# Designing a minibinder for a DPANN-group dolichyl-phosphate beta-glucosyltransferase

Target: MKSISLIIPAYNEEKNIIYTIDRLYNFLQNNKIDYEEIIITEDGSSDSTAEVIRKNIPNYKGLRLITRNKNVGRGFALTNALKEAKGEYALYMDVDLATDLHHIKDAIAHLNNGSSIAVGSRYLASGTAKRTFKRAFFSKVFNLATRIILNSDITDHQCGFKAFKRSDIIPLLDKLRDMRWFWDTEIIIKAKRAGLKVTEFPVVWEEQQATNVRIARDSGRMFSGILKVWLELNRPGFKR

Starting binder: SRRDRRILAALERMERVLRALRRILRRVAADPREYREYRAEFGDGAFDDFFRGLDRVIDAVRREQRALRRRR

Computed backbone of the complex, before any changes:
Amino acid sequence: MKSISLIIPAYNEEKNIIYTIDRLYNFLQNNKIDYEEIIITEDGSSDSTAEVIRKNIPNYKGLRLITRNKNVGRGFALTNALKEAKGEYALYMDVDLATDLHHIKDAIAHLNNGSSIAVGSRYLASGTAKRTFKRAFFSKVFNLATRIILNSDITDHQCGFKAFKRSDIIPLLDKLRDMRWFWDTEIIIKAKRAGLKVTEFPVVWEEQQATNVRIARDSGRMFSGILKVWLELNRPGFKR
Amino acid sequence: SRRDRRILAALERMERVLRALRRILRRVAADPREYREYRAEFGDGAFDDFFRGLDRVIDAVRREQRALRRRR
């Protein structure tokens, strides 16, 4: 059985992080899911997030904290955690646990079946989304642009539930340039261009507004990311 | 060069796609009922932020086109 590192990125979550950890541990225990470690990759919180986690490490088997002094971005925090993880597989999920945790087994099955990346999708099956088209609007426009411009067949590049075969991904990590939210798309595109198998699977999830609002608020960076990746892959000598 | 012409053609196609998306979004934003519903759902300025981001990338694409044309 392949070892798995579970990764949760956190920034300014002092009030919620222990609840999140406890929910994850209860799920893993109740479902008898083996894991190598659970990494909270903390990105320079201004509140007591890191301290709260550190005090609770003895209470949770395999809990590990990776922390920074300065906020750089979600993408940097995820890259760092993937490099420091010990599992043969790594799976990251968002701190709100919006994606149904039963999908951990789906993700592992896809990696066992040859995928280098298994990506959850909120948009593959009609029964997985509990929200109207309007709440997904900006996300769907972004994914359409990515599909057309970067020639991708992925429906949900930005889903915060992704599993990796670490040995396949580690060579790509130094090539990822985005430190923030476009990271989720960049790793998929660059993995596909490296010839790695990226598999998308439907997830049951309870939508939070965060992803759609983040895409709207950070749209300049998100669309710029599409162009920058295109230039990196198609124009010799381009540097970000 | 032949590579530069290929890249330029691809950038022109990319610009057309981005402009088409902008036109679609403008039609949605021009409908007062739809705009009010989106504002209620996502807060003030969401469409404005999205349009600014899209306009910035369109401008960046055009700058890359001009840079390639000048190499001729």

All structures and changes in binding described here are computed, not measured.

## A10L/L11I

Problem: True or false: the A10L/L11I variant is predicted to bind less tightly than the starting binder.

Solution: True, by a wide margin. In the starting design, which remains the current lead, A10 and L11 of binder helix 1 both rest against the target's W230. The candidate yields no reliable model of the complex. Added bulk or branching may fit poorly around the tryptophan ring, but neither change can be singled out.

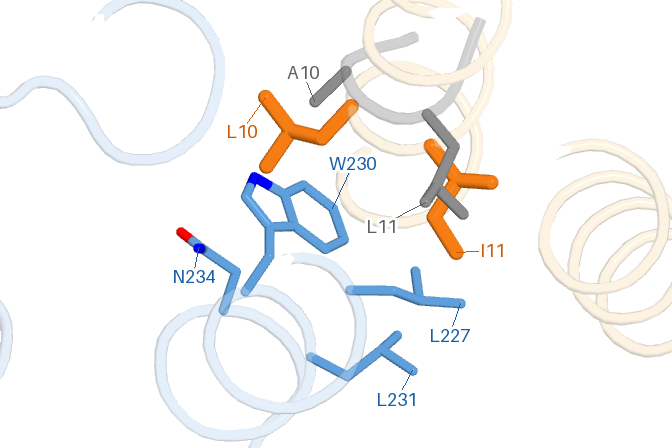
A10L/L11I near the target's L227, W230, L231 and N234, with old side chains gray, new ones orange and target residues blue. Dashes in these pictures mark polar contacts in a single prediction; some don't hold up in repeat predictions, and the text doesn't count them.

## D49Y/E64P

Problem: Should D49Y/E64P be kept for affinity maturation?

Solution: No; it is predicted to undermine binding severely. In helix 3 of the lead, D49 hydrogen-bonds through the backbone to the target's S219, while E64 touches L231 and forms a salt bridge with R235. The candidate cannot be placed with confidence. Proline removes that charge and probably disrupts the helix, though tyrosine may also contribute.

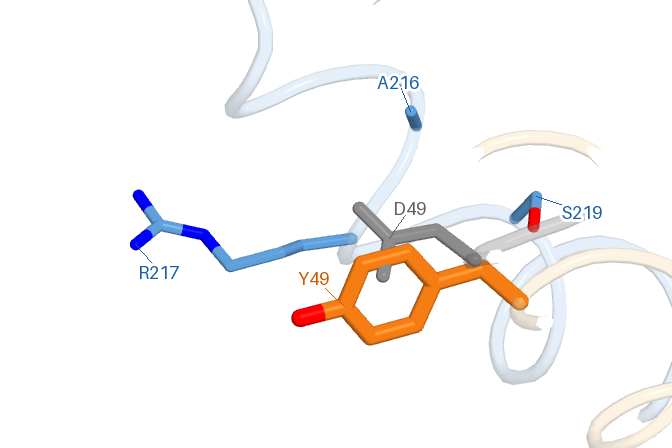
D49Y with the target's A216, R217 and S219.

## L25V/F50V

Problem: What's the likely effect of L25V/F50V?

Solution: Likely a loss in binding. In helix 1, V25 retains leucine's contacts with the target's F137 and V141. In helix 3, F50 spans the target's F138, V141, S219 and F223, but valine reaches only F138. Shrinking this ring is the more plausible cause, and new contacts from binder L21 and I24 apparently do not compensate.

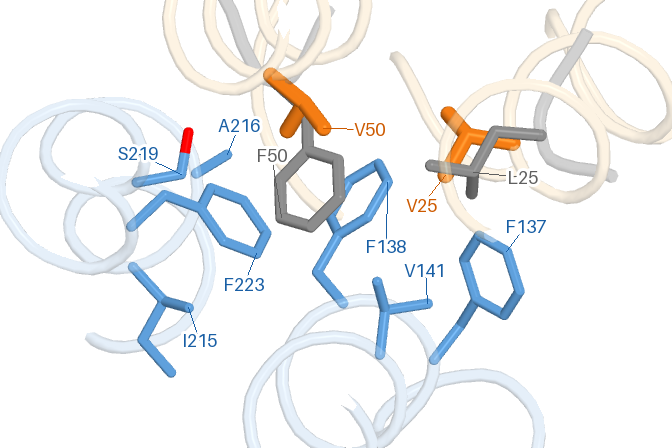
L25V/F50V among the target's F137, F138, V141, S219 and F223.

## L21I/V57N

Problem: True or false: L21I/V57N is expected to bind less tightly than the current lead.

Solution: True. L21 in helix 1 sits against the target's A145, which isoleucine only grazes. V57 in helix 3 meets the target's F223 and L227; asparagine keeps F223 and hydrogen-bonds to G220 and S224, but loses L227. Binder L18 and D49 also lose contacts. The new polar bonds may not repay the lost hydrophobic fit.

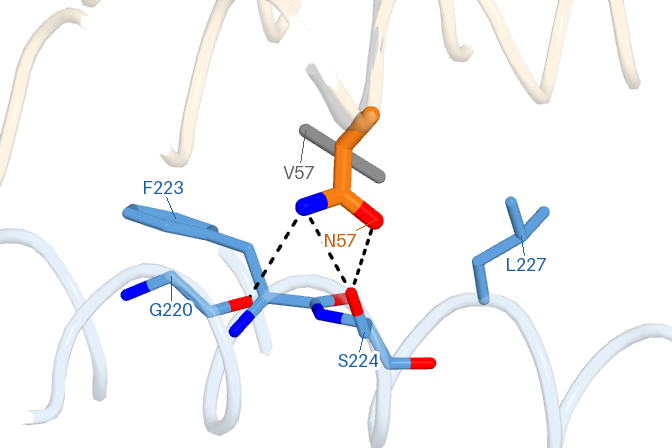
V57N with the target's G220, F223, S224 and L227.

## E37D/R56A

Problem: Does E37D/R56A belong in an affinity-maturation round?

Solution: Yes; it seems to boost predicted binding, and the candidate becomes the current lead. In helix 2, the shorter D37 preserves glutamate's salt bridge with the target's K134. In helix 3, R56 only brushed the target's G220, and alanine makes no lasting contact. These contacts do not explain the gain.

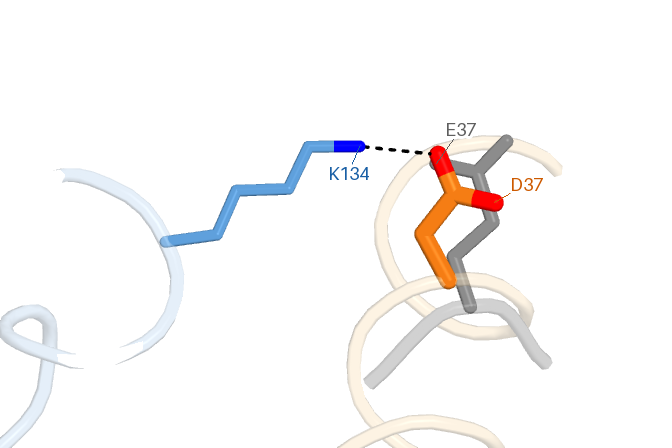
E37D beside the target's K134.

## F42Y/A67E/R71A

Problem: What is F42Y/A67E/R71A likely to do?

Solution: A gain in binding is predicted, so all three changes join the lead. F42 in helix 2 nestles among the target's K134, R135, F138, N212 and V213. Tyrosine keeps most of this packing and adds hydrogen bonds to N212 and the backbone of K134 and R135.

R71A, in the binder's tail, removes a positive charge near the target's R235. Position 67 in helix 3 has no persistent contact before or after. Both the new bonds and reduced repulsion could help.

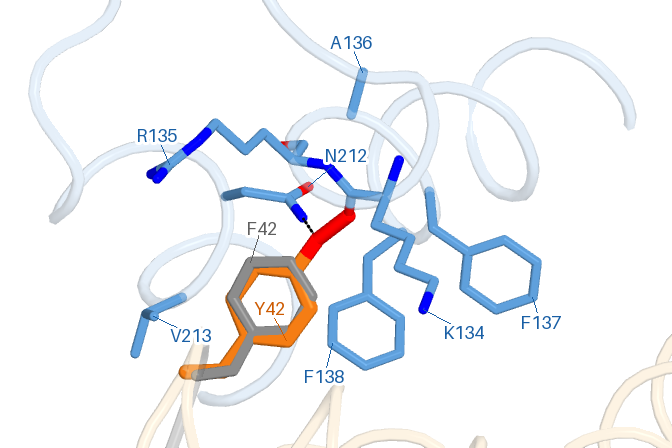
F42Y among the target's K134, R135, F138, N212 and V213.

## E34D/Y42V

Problem: True or false: modelled binding is weaker with E34D/Y42V than with the current lead.

Solution: True. Both changes shorten helix 2 side chains. E34 forms a salt bridge with the target's K134, which aspartate scarcely reaches. V42 loses tyrosine's hydrogen bonds and retains only the target's V213, suggesting that it is too small for this site.

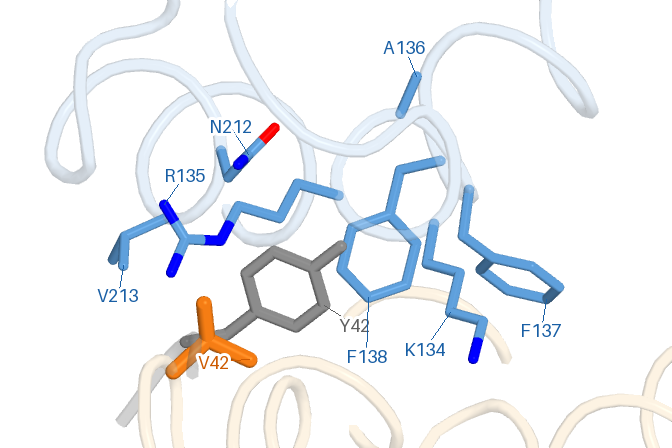
Y42V with the target's K134, R135, F138, N212 and V213.

## Y42M/F50V

Problem: Should Y42M/F50V go forward into affinity maturation?

Solution: No; it is expected to weaken binding. M42 touches the target's F138 and N212 but lacks tyrosine's hydrogen bonds. V50 keeps the target's F138 and A216 while giving up V141, S219 and F223. Both replacements are hydrophobic, so ring size and shape probably matter beyond hydrophobicity alone.

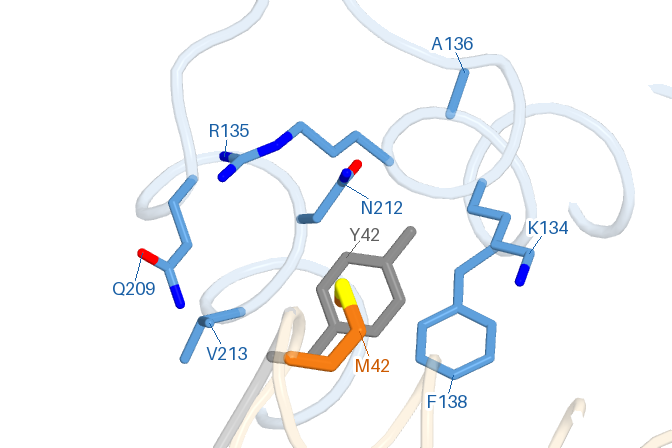
Y42M near the target's K134, R135, F138, N212 and V213.

## A46Y/F50L

Problem: What's the likely effect of A46Y/F50L?

Solution: Likely a large loss in binding. In helix 3, A46 lies against the target's F138, whereas tyrosine contacts A216 instead. L50 keeps only F138 of phenylalanine's partners. Binder Y42 also loses the target's N212 and V213, and binder F47 loses F138. Moving bulk from position 50 to 46 seems to unsettle the surrounding interface.

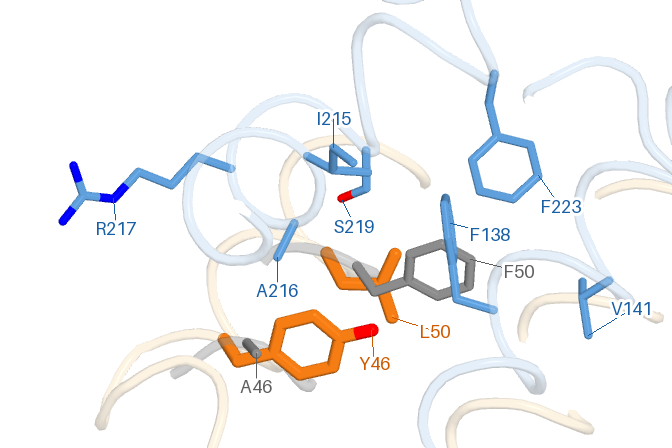
A46Y/F50L with the target's F138, V141, A216, S219 and F223.

## L25V/E34L

Problem: True or false: L25V/E34L is predicted to bind less tightly than the current lead.

Solution: False; it is predicted to bind more tightly and becomes the lead. V25 again holds the target's F137 and V141. L34 gives up the salt bridge to the target's K134, so that bridge appears dispensable. Binder F50 gains a backbone hydrogen bond to the target's S219, and V57 gains contact with S224. Slight repositioning may explain the benefit, but neither change is tested alone.

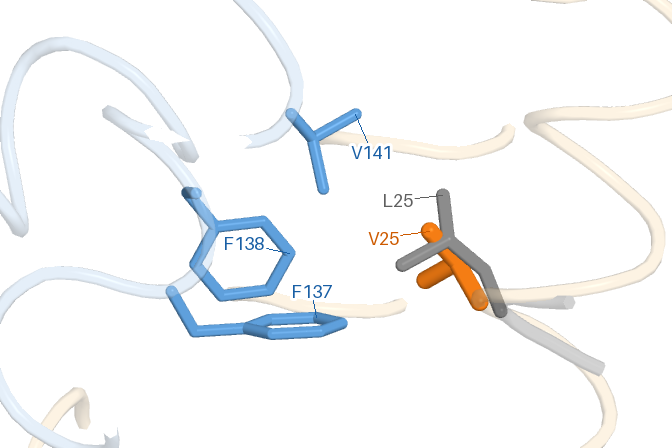
L25V with the target's F137, F138 and V141.

## F47D/D49W

Problem: Is F47D/D49W worth taking into affinity maturation?

Solution: No; computed binding falls sharply. In helix 3, F47 leans on the target's F138, while D49 touches R217 and hydrogen-bonds to S219. Neither replacement maintains contact with the target. Aspartate is a poor partner for an aromatic surface, and tryptophan, like tyrosine earlier, may be ill suited to the polar site at 49.

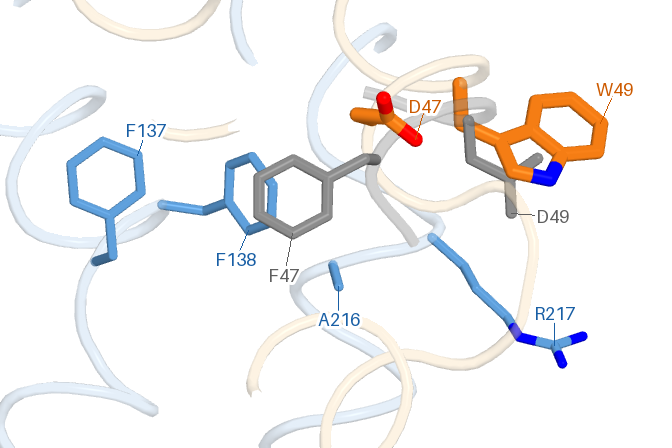
F47D/D49W near the target's F137, F138, A216 and R217.

## A10Y/D37N

Problem: How is A10Y/D37N likely to affect binding?

Solution: A loss is predicted. Y10 still touches the target's W230, as alanine did. N37 is close to aspartate in size but neutral, and it loses both packing and the salt bridge with the target's K134. Charge therefore seems useful at 37, although binder V17, Y42 and D49 also lose contacts and tyrosine's bulk could be involved.

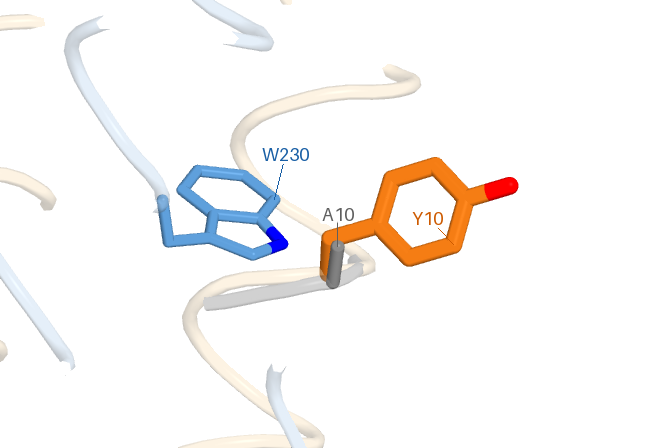
A10Y beside the target's W230.

## R26A/E67R

Problem: True or false: R26A/E67R is expected to bind less tightly than the current lead.

Solution: False; predicted binding is roughly equal, and the lead stays. Position 26 in helix 1 does not engage the target with either side chain. E67 only skims the target's R235, and arginine puts a like charge nearby. Any repulsion at this edge seems small or offset.

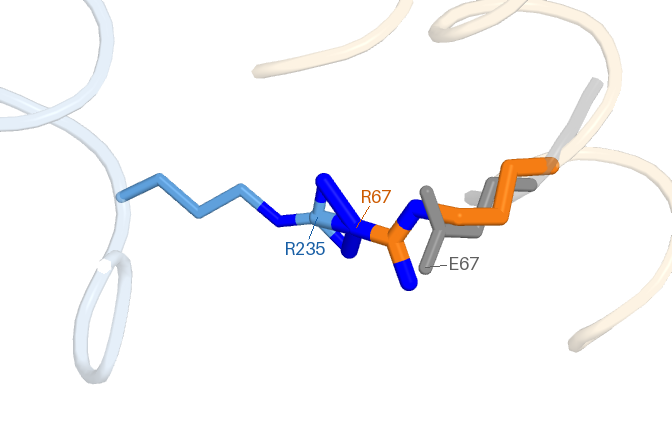
E67R near the target's R235.

## I7P/Y42R

Problem: Should I7P/Y42R be kept for affinity maturation?

Solution: No; it is predicted to damage binding badly. I7 rests against the target's W230 and R235; proline hardly touches them and may distort helix 1. R42 loses all of tyrosine's contacts, perhaps repelled by the target's K134 and R135. Binder D37 also loses its salt bridge, while Y35 now meets the target's K134 and F137, suggesting a shifted pose.

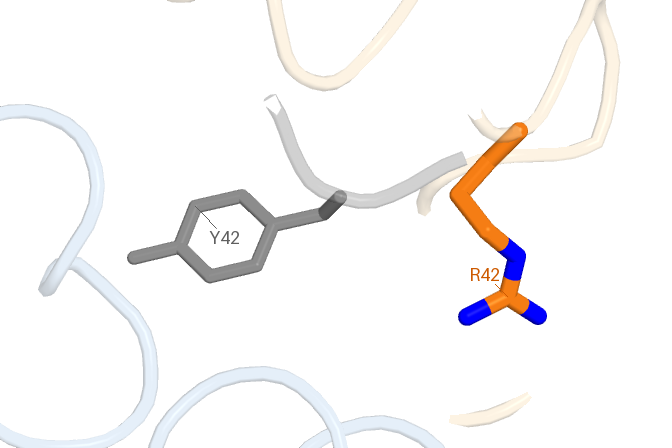
Y42R with the old binder overlaid on the new pose, where no target residue is near enough to draw.

## L11I/M14E/F50W

Problem: What's the likely effect of L11I/M14E/F50W?

Solution: Likely a severe loss in binding, with no dependable model of the complex. In the lead, L11 touches the target's W230, M14 in helix 1 lies among I149, L227 and W230, and F50 meets F138, S219 and F223. Glutamate would put a charge into a hydrophobic patch, and tryptophan may be too large, but the individual effects cannot be separated.

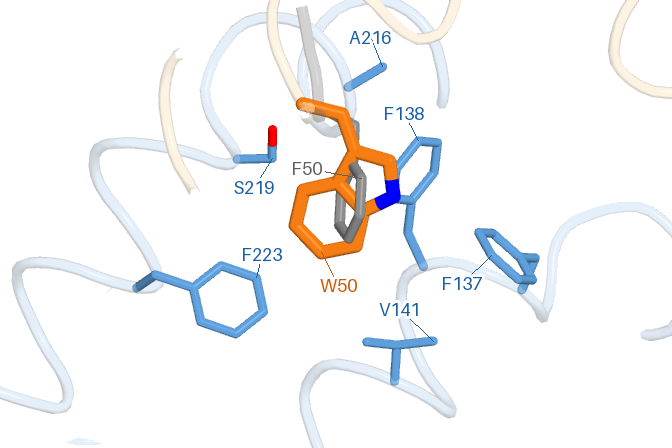
F50W among the target's F138, V141, S219 and F223.

## F50H/V61L

Problem: True or false: modelled binding is weaker with F50H/V61L than with the current lead.

Solution: True, much weaker. H50 hydrogen-bonds to the target's S219 and the A216 backbone and still touches F138, but loses F223. L61 in helix 3 retains valine's contact with the target's L227. Binder V17, V25 and Y42 each lose a contact. A polar ring seems a poor substitute for phenylalanine here, though leucine may share the blame.

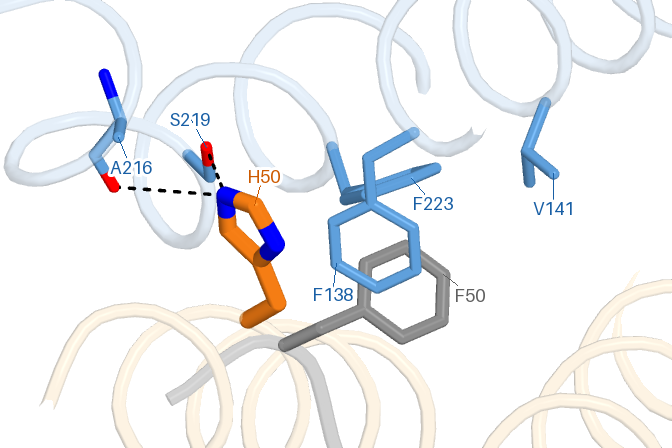
F50H with the target's F138, A216, S219 and F223.

## What this target wants from a binder

The best design carries L25V/E34L/E37D/F42Y/R56A/A67E/R71A. Its complex is modelled with confidence, and it is predicted to bind far better than the starting binder.

Final binder: SRRDRRILAALERMERVLRALRRIVRRVAADPRLYRDYRAEYGDGAFDDFFRGLDAVIDAVRREQRELRRAR

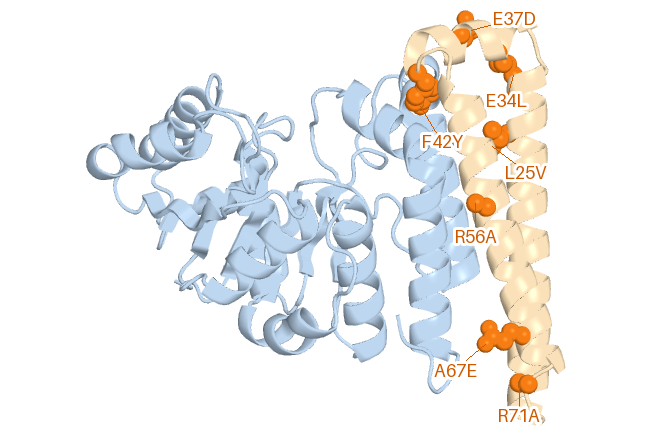
The final complex, with the target pale blue, the binder pale orange and side chains that differ from the start shown as orange spheres.

The predictions favor hydrophobic coverage of the target's helices. Binder I7, A10, L11 and M14 surround the target's W230, while V17, L18, L21 and V25 cover the stretch from F137 to I149. Binder F47, F50, L54, V57 and V61 line the target's F138, F223 and L227. Phenylalanine is favored at 50, since every candidate replacing it is predicted to bind less well, though always alongside other changes.

At position 42, the models favor an aromatic ring, with tyrosine also hydrogen-bonding to the target's K134 backbone. They retain acidic binder residues beside the target's basic ones: D37 with K134, E41 with R135, D49 with R217 and E64 with R235. Positions 26, 34, 56, 67 and 71 appear more tolerant.

The predictions argue against proline in the contact helices, charge at 14 or 47, bulky rings at 46 or 49, and trading hydrophobic contacts for hydrogen bonds at 50 or 57.